# Supplementary Note: Side-chain swaps at the interface of a minibinder and ANKRD63

## The target and its site

The target is ANKRD63 from *Branchiostoma*, an ankyrin repeat protein; the sequence used here may be a single domain of it.

Target sequence: MSIAAALEKGNYRHLDLLVRAGLNVDTATERGQTPLILCCYIEDESRGQHCAHLLLSRGADVGLTDPSGRNALMHACLTGRRRLVELYLQPESVDFDLVAKDKDGNTALHHAGNPDIVRSMTRALGKFHLGTSEPNTLGLTPYGLGRKLGFQECCHVLSEGGRDYPYNSAYKT

The binder is a 77-residue helical minibinder. The first parent sequence, meaning the best design so far at any step, is this one.

Starting binder: SASALPPPPVFISRILRKMERADRKAFLRAAYDLHEARGTLSPEELRAEMDRIADIYARALGPTPEEIEYLYRILAQ

This is the structural model for those sequences.
Amino acid sequence: MSIAAALEKGNYRHLDLLVRAGLNVDTATERGQTPLILCCYIEDESRGQHCAHLLLSRGADVGLTDPSGRNALMHACLTGRRRLVELYLQPESVDFDLVAKDKDGNTALHHAGNPDIVRSMTRALGKFHLGTSEPNTLGLTPYGLGRKLGFQECCHVLSEGGRDYPYNSAYKT
Amino acid sequence: SASALPPPPVFISRILRKMERADRKAFLRAAYDLHEARGTLSPEELRAEMDRIADIYARALGPTPEEIEYLYRILAQ
């Protein structure tokens, strides 16, 4: 049984034993979902955070993608799991997940429908001199996509988020 | 790009996408460390940290002198 299989079955005591036994923390399911991706879908958010923390302590890679090109940070943004977003944004975890685009050209910030997550993402991007205006394959920035999806509060936060970076003002498209 | 250099956030995202994984991790770690330490560094220490980041970029991608100078200007902000 893999770590991913234990997560899918909700067998969290077995998960701890498998991690302690040194099993590969990144082995994906047949559907291509890594253990860190699966943590975003555990119904109990506190449990998901605990599992993700354990996996990260053993070197789990936030940047690995599923068949849609989505990494764990994108899934955390998509599912609105703010505590997981914060955990996956820690410097030991941040890799290429901040600049990665899925097959639709969407970054993790495109997927964020929660204004607190948008704030966390904007702050993190700024630390690396990265902006909030990366367009997807349709030419939509996170702001533009948020407008189309009706994420009014997220769009408000995005309009505020450029003050710490002299070139981060071009958020609208 | 053969014409003009893109705005700093676009420039940074593009160079990260071109780097191999090990180089990207090293670049991001060094950039984070500079960000966290900036207020505590002497001018000499700040330059040394910027040199470390620029060396990663130079070895990874072989950029032009203009591109290296642009990175220094971004990091100095």

The site combines two kinds of surface. One is acidic: target Asp61, Asp95 and Asp97 lie in loops, with Glu92 on a nearby helix. The other is largely nonpolar and aromatic, built from target Val94, Phe96, Leu98, Val99, Phe128, Leu130 and Tyr167, with His129 and Lys127 beside it. Binder helices 1 and 2 make most of the contacts, and helix 4 adds a little at His129.

Every structure and every outcome below is computed; nothing has been measured, and whether any of these designs really binds is unknown. Each step tries its swaps on the current parent sequence, which changes only when a variant is predicted to improve on it.

## The start of helix 1 and the acidic loops

**Step 1** would be a bare label, so the swaps come first: p.Pro9Ile + p.Arg21Lys leaves the binder's predicted hold on the target much looser than the parent sequence does. In the parent, Pro9 on helix 1 rests against target Leu130 and Gly131, while Arg21 on helix 2 forms salt bridges with target Asp61 and Asp95 and lies over Phe96. The variant has no reliably predicted placement on the target. Lysine keeps the positive charge, so lost charge cannot be the explanation, and the two swaps cannot be separated.

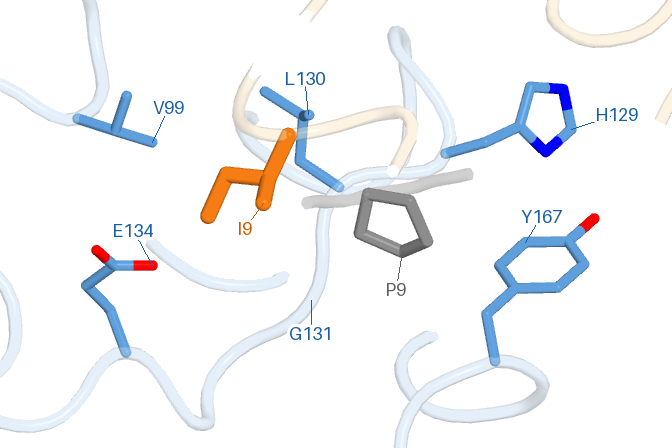
Close-up of p.Pro9Ile, with the old side chain in gray, the new one in orange and target Val99, His129, Leu130, Gly131, Glu134 and Tyr167 in blue. Dashes in these pictures mark polar contacts in a single prediction; the text follows the consensus of the predictions, so the two can differ.

In step 2, following p.Pro8Arg, this binder is predicted to bind the target less tightly than the parent. Pro8, near the start of helix 1, sits against target Tyr167. Arg8 loses that contact and only grazes His129. Binder Ile12 gains contact with His129 and Arg21 with Asp95, but these gains apparently do not compensate. A likely reason is that a long, charged chain is a poor substitute for a compact nonpolar one beside an aromatic ring.

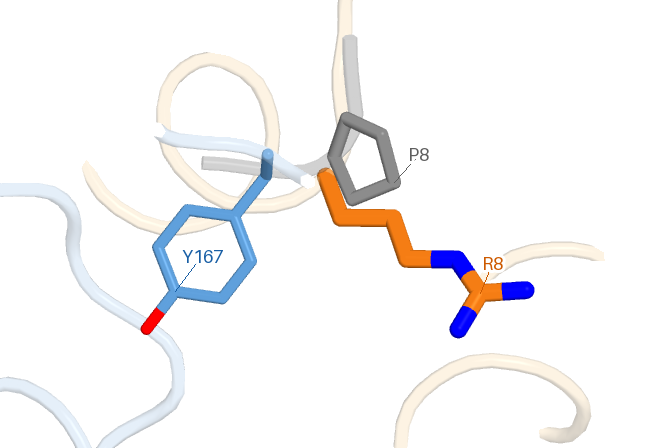
Close-up of p.Pro8Arg beside target Tyr167.

## The middle of helix 2

Step 3 pairs p.Leu28Lys + p.Tyr32Ser, and the affinity they confer is predicted to trail that of the parent sequence. Leu28 packs against target Asp95 and Phe128; Lys28 touches Val94 and Phe128, and its side chain hydrogen-bonds to the backbone of Phe96. Ser32 keeps Tyr32's contacts with Pro91 and Phe128 but loses Lys127. Binder Arg17 also moves from Val99 to a salt bridge with Asp97. Exchanging a nonpolar chain for a charged one beside Phe128 may cost more than the new hydrogen bond returns, though the pair leaves the cause open.

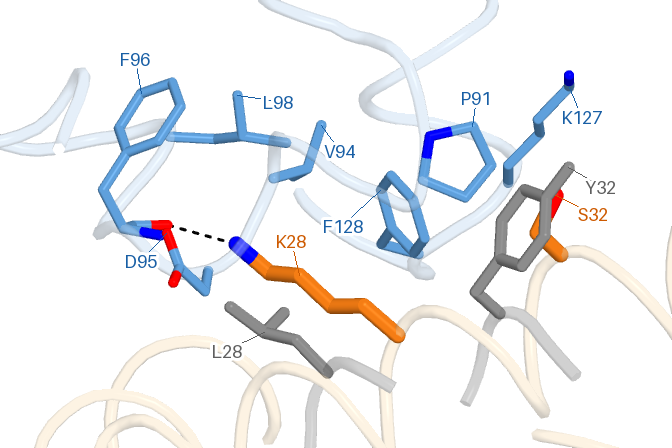
Close-up of p.Leu28Lys + p.Tyr32Ser, with target Pro91, Val94, Asp95, Phe96, Leu98, Lys127 and Phe128.

Step 4's variant, p.Arg21Ala + p.Lys25Glu, scored against the target: a large predicted loss in affinity. Arg21 holds Asp61 and Asp95 in the parent, and Lys25 packs on Asp95. With both changed, no dependable arrangement on the target is predicted. Charge offers a plausible reason: alanine removes one positive group, and glutamate puts a negative one near target aspartates. The separate shares are unknown.

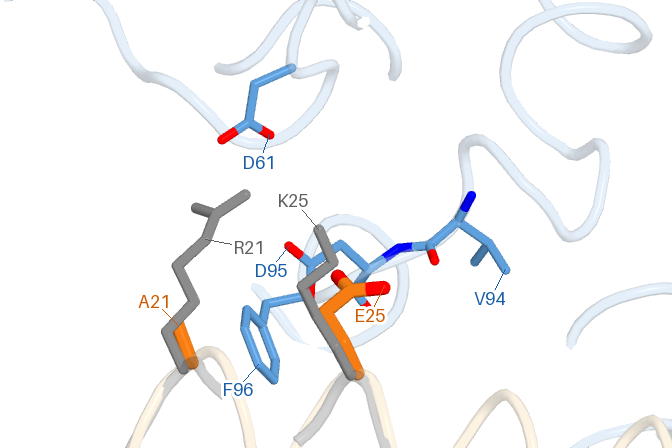
Close-up of p.Arg21Ala + p.Lys25Glu, laid onto the earlier design's pose, with target Asp61, Val94, Asp95 and Phe96.

If p.Pro8Arg + p.Leu28Ala is made in step 5, binding to the target is likely to be poorer than the parent's, according to the prediction. Arg8 again gives up Tyr167 for a slight touch on His129. Ala28 still meets Phe128 but no longer Asp95, as expected of a smaller side chain. Binder Pro7 gains Tyr171, and the side chain of Arg29 gains a hydrogen bond to the backbone of Pro91. Since p.Pro8Arg is also predicted to be worse alone, the effect of Ala28 remains unclear.

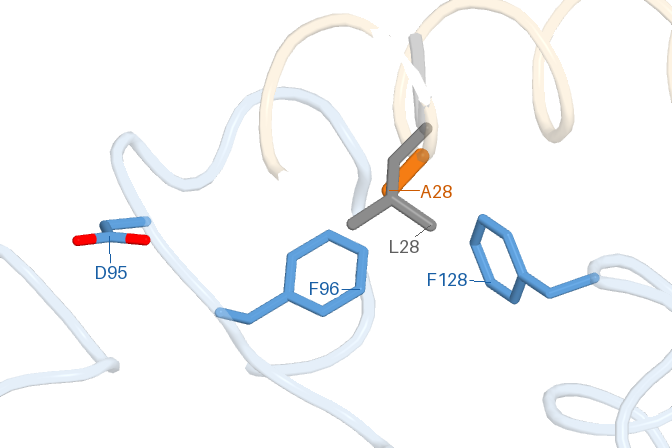
Close-up of p.Leu28Ala, with target Asp95, Phe96 and Phe128.

## The nonpolar face of helix 1

Step 6 makes one swap, p.Leu16Asn, which leaves the modelled hold on the target far looser than the parent's. Leu16 lies on helix 1 against target Val99 and Leu130. With Asn16, the model no longer places the binder reliably. The likely reason is polarity: an amide is poorly matched to two nonpolar neighbors.

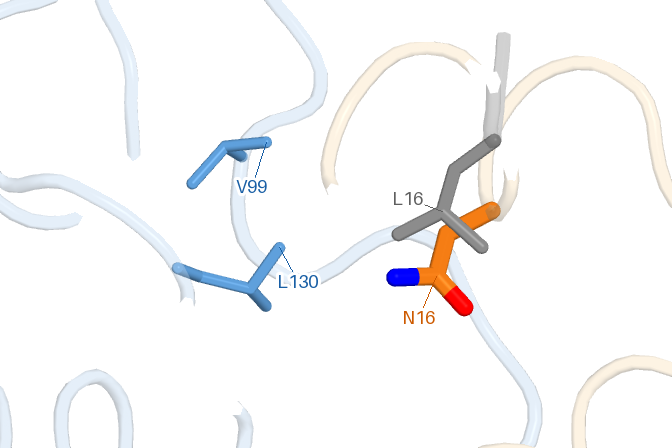
Close-up of p.Leu16Asn, with target Val99 and Leu130.

Following p.Ile12Tyr in step 7, this binder is expected to bind the target much less tightly than the parent. Ile12, one helical turn before Leu16, packs on target Leu130. The variant has no trustworthy predicted pose, so there are no new contacts to interpret. Tyrosine's bulky ring may simply be too large here.

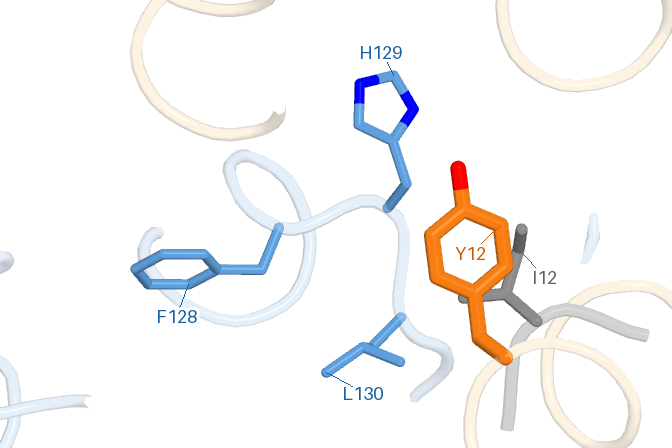
Close-up of p.Ile12Tyr, with target Phe128, His129 and Leu130.

Step 8 joins p.Ile12His + p.Leu75Phe, whose predicted affinity falls far behind that of the parent sequence. Ile12 has the Leu130 contact just described, whereas Leu75 on helix 4 merely brushes His129. Neither new side chain is placed with confidence. Histidine is more polar than isoleucine, which may suit Leu130 poorly, but Phe75 could also contribute.

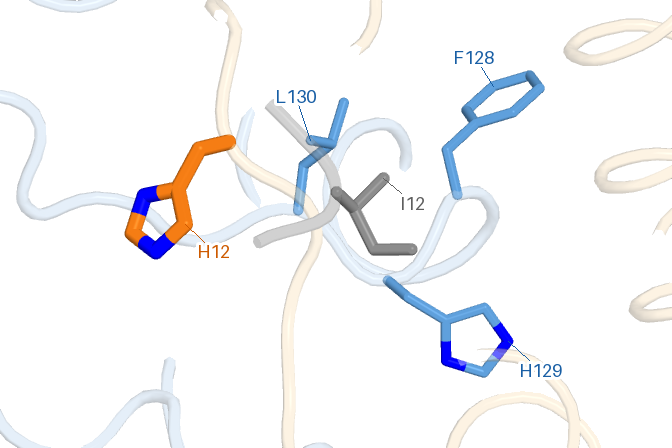
Close-up of p.Ile12His, laid onto the earlier design's pose, with target Phe128, His129 and Leu130.

## Positions 28, 32 and 12 together

The step 9 variant, p.Leu28Gln + p.Glu36Asp, scored against the target: a predicted loss in affinity. The side chain of Gln28 hydrogen-bonds to the backbone of target Val94 and packs on Val94 and Phe128, but the contact with Asp95 goes. Asp36, like Glu36, only skims Lys127. Arg17 again leaves Val99 for Asp97. Glutamine's polarity may weaken the nonpolar contact at Phe128, although the second swap is not isolated.

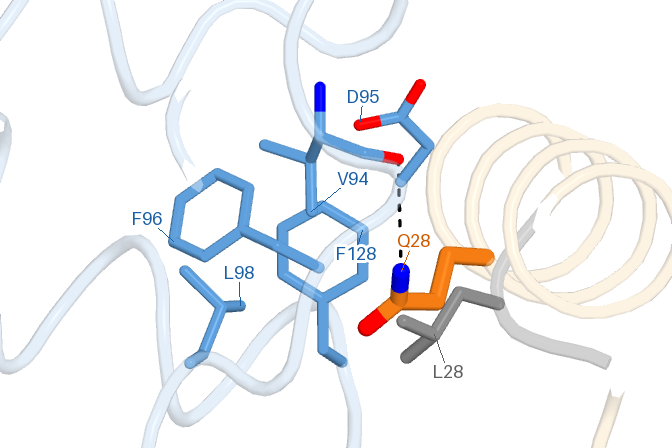
Close-up of p.Leu28Gln, with target Val94, Asp95, Phe96, Leu98 and Phe128.

If p.Ile12Met + p.Tyr32Ser is made in step 10, binding is likely to be far better than the parent's, by prediction. Met12 packs on both His129 and Leu130, where Ile12 reached only Leu130. Ser32 keeps Phe128 but gives up Pro91 and Lys127. The pose shifts: binder Pro6 and Pro7 meet Tyr171, Ala31 meets Phe128, and Pro8 loses Tyr167. Methionine's longer, flexible nonpolar chain may help, but the credit cannot be divided. Both swaps enter the parent sequence.

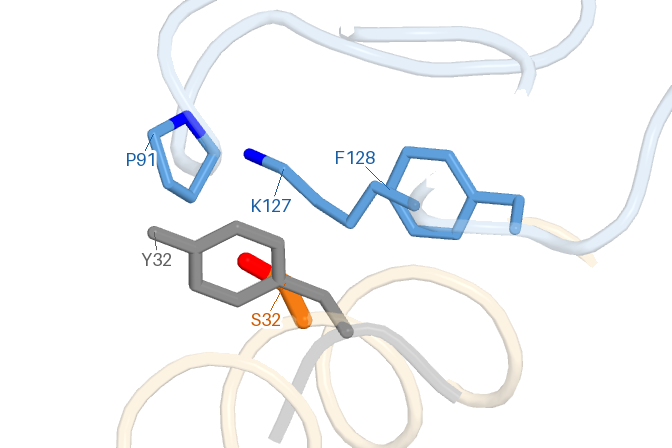
Close-up of p.Tyr32Ser, with target Pro91, Lys127 and Phe128.

Step 11 tests p.Leu28Tyr on this new parent, and it leaves the predicted hold on the target tighter. Tyr28 packs on Val94, Asp95, Leu98 and Phe128, and its side chain hydrogen-bonds to the backbone of Phe96. The pose shifts again. Arg17 gains a salt bridge with Asp97, and Arg21 gains contact with Asp61 and a side-chain hydrogen bond to the backbone of Gly59; Leu16 and Arg17 leave Val99, and Pro6 leaves Tyr171. An aromatic ring with one polar group plausibly suits this mixed surface. Tyr28 joins the parent sequence.

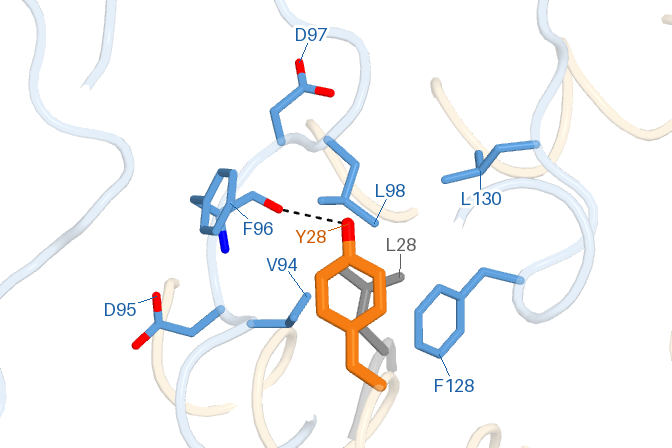
Close-up of p.Leu28Tyr, with target Val94, Asp95, Phe96, Asp97, Leu98, Phe128 and Leu130.

## Arg21 and the acidic loops

Following p.Arg21Asp in step 12, this binder is predicted to bind the target much less tightly than the parent. Arg21 has salt bridges with target Asp61 and Asp95 and the bond to Gly59. Asp21 keeps no lasting contact, and Tyr28 loses Asp95. Repulsion between like charges is the probable reason.

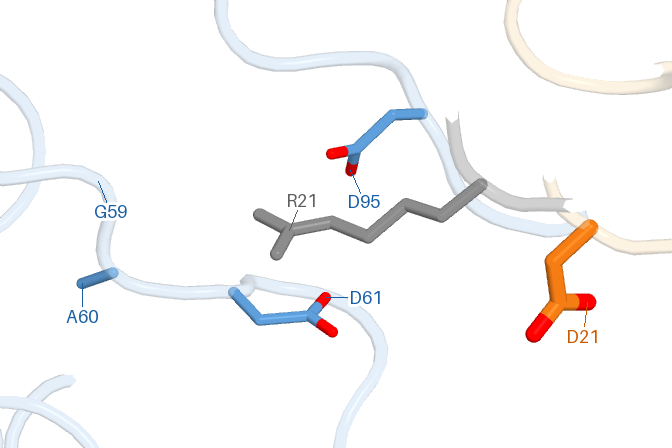
Close-up of p.Arg21Asp, with target Gly59, Ala60, Asp61 and Asp95.

In step 13 the same position takes p.Arg21Asn, and the affinity it confers is predicted to trail the parent's by a wide margin. Asn21 scarcely reaches Asp61 and Asp95, and the salt bridges are gone. Asparagine is shorter and uncharged, so removing the positive charge, even without adding a negative one, appears costly.

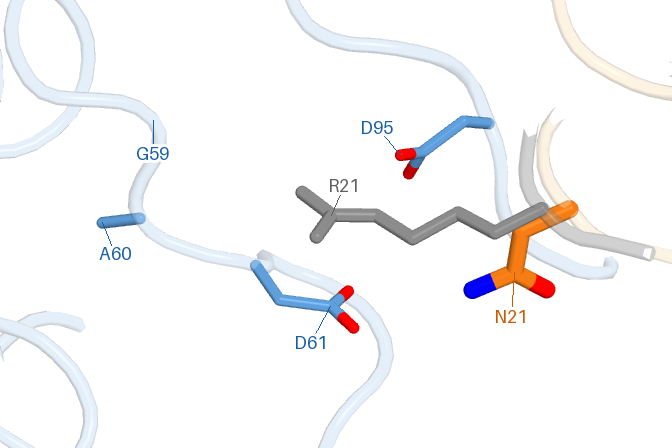
Close-up of p.Arg21Asn, with target Gly59, Ala60, Asp61 and Asp95.

## The flanks and the two helix faces

Step 14's variant, p.Arg14Gln + p.His35Phe, scored against the target: essentially no predicted change in affinity. Position 14 has no steady target contact before or after. Phe35 packs on target Lys127 as His35 does, and binder Glu36 gains a salt bridge with Arg123. The preserved Lys127 contact fits the level result. The parent sequence stays as it is.

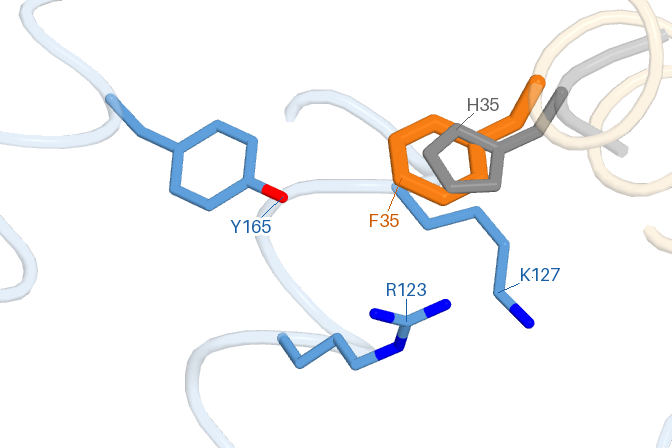
Close-up of p.His35Phe, with target Arg123, Lys127 and Tyr165.

If p.Pro8Gly + p.Tyr28Lys is made in step 15, binding is likely to be much poorer than the parent's, as modelled. Gly8 loses Tyr167 and just touches His129. Lys28 keeps Val94 and Phe128 and hydrogen-bonds through its side chain to the backbones of Val94 and Phe96, but loses packing on Asp95 and Leu98. Arg24 also leaves Phe96, and Lys25 loses its bond to the backbone of Glu92. The smaller nonpolar contact at both positions may explain the drop, in unknown shares.

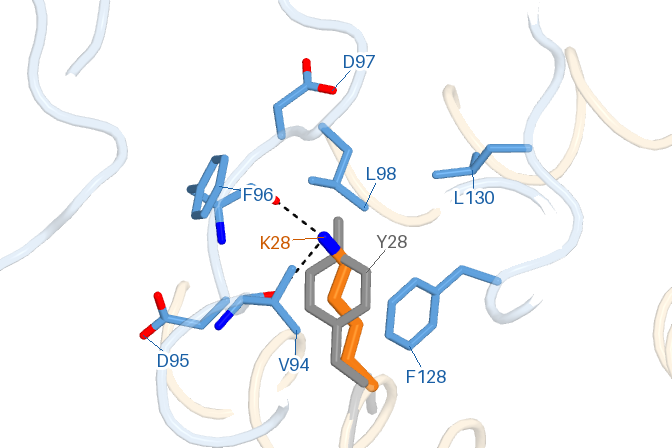
Close-up of p.Tyr28Lys, with target Val94, Asp95, Phe96, Asp97, Leu98, Phe128 and Leu130.

Step 16 combines p.Pro8Tyr + p.Met12Gln, which leaves the predicted hold on the target far looser than the parent's. Tyr8 gives up Tyr167 and barely meets His129. Gln12 stays on His129 and adds a side-chain hydrogen bond to the backbone of Phe128. That extra bond evidently does not rescue the variant; the loss at Tyr167 may matter, but the contacts do not settle it.

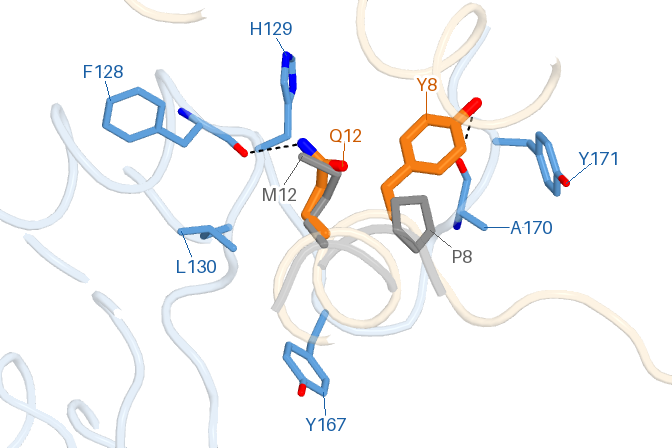
Close-up of p.Pro8Tyr + p.Met12Gln, with target Phe128, His129, Leu130, Tyr167, Ala170 and Tyr171.

Following p.Ser3Ala + p.Glu20Lys in step 17, this binder is predicted to bind the target about as tightly as the parent. Both positions lie in loops and have no steady target contact before or after, which fits the unchanged result. Neither swap is carried forward.

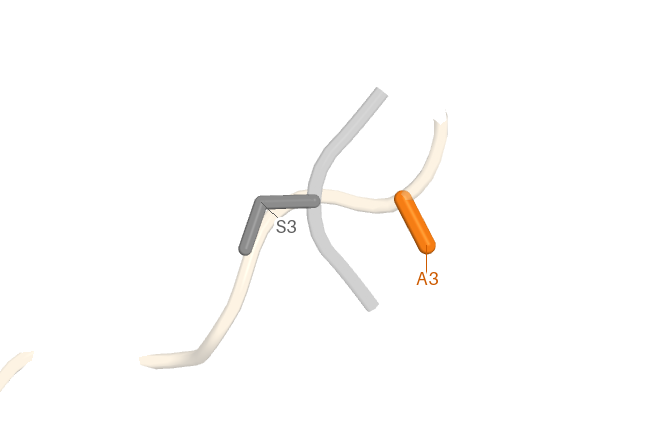
Close-up of p.Ser3Ala, with no target residue close enough to be drawn.

## The resulting interface and what the site favors

The best design overall is the step 11 variant, which carries p.Ile12Met, p.Leu28Tyr and p.Tyr32Ser and is predicted to bind far better than the starting binder.

Final binder: SASALPPPPVFMSRILRKMERADRKAFYRAASDLHEARGTLSPEELRAEMDRIADIYARALGPTPEEIEYLYRILAQ

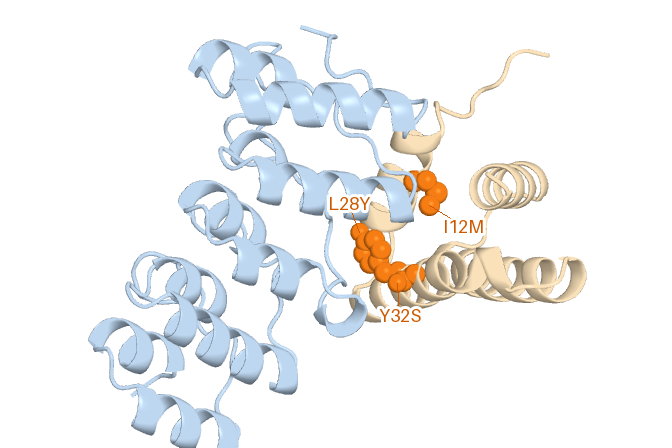
The whole final complex, with the target in pale blue, the binder in pale orange and the side chains that differ from the start as orange spheres.

The predictions favor a positive charge facing the acidic loops. Arg21 is the clearest case: aspartate and asparagine each fare far worse alone, and the lysine and alanine variants also fail, though with companion swaps. Arg17 and Lys25 face acidic residues too, but Arg17 is never changed and Lys25 only alongside Arg21.

Position 28 favors a large aromatic side chain with a polar group. Tyrosine improves the prediction by itself, while lysine, glutamine and alanine accompany losses, always with another swap present. Hydrogen bonds to the target's backbone do not appear sufficient there.

On helix 1, the predictions favor nonpolar side chains at positions 12 and 16. Asparagine at 16 and tyrosine at 12 are each costly alone; histidine and glutamine at 12 also accompany large losses, but in pairs. Methionine at 12 looks promising, though it arrives with Ser32, and Ser32 also appears in a losing pair. Proline at position 8 is best kept, since every replacement loses Tyr167 and arginine is worse even alone. Pro9 remains unresolved.

Positions 3, 14, 20 and 35 tolerate the paired swaps tried, so they offer room for change but little predicted gain. Above all, the predictions advise against negative or neutral side chains at position 21 and polar ones against Val99 and Leu130.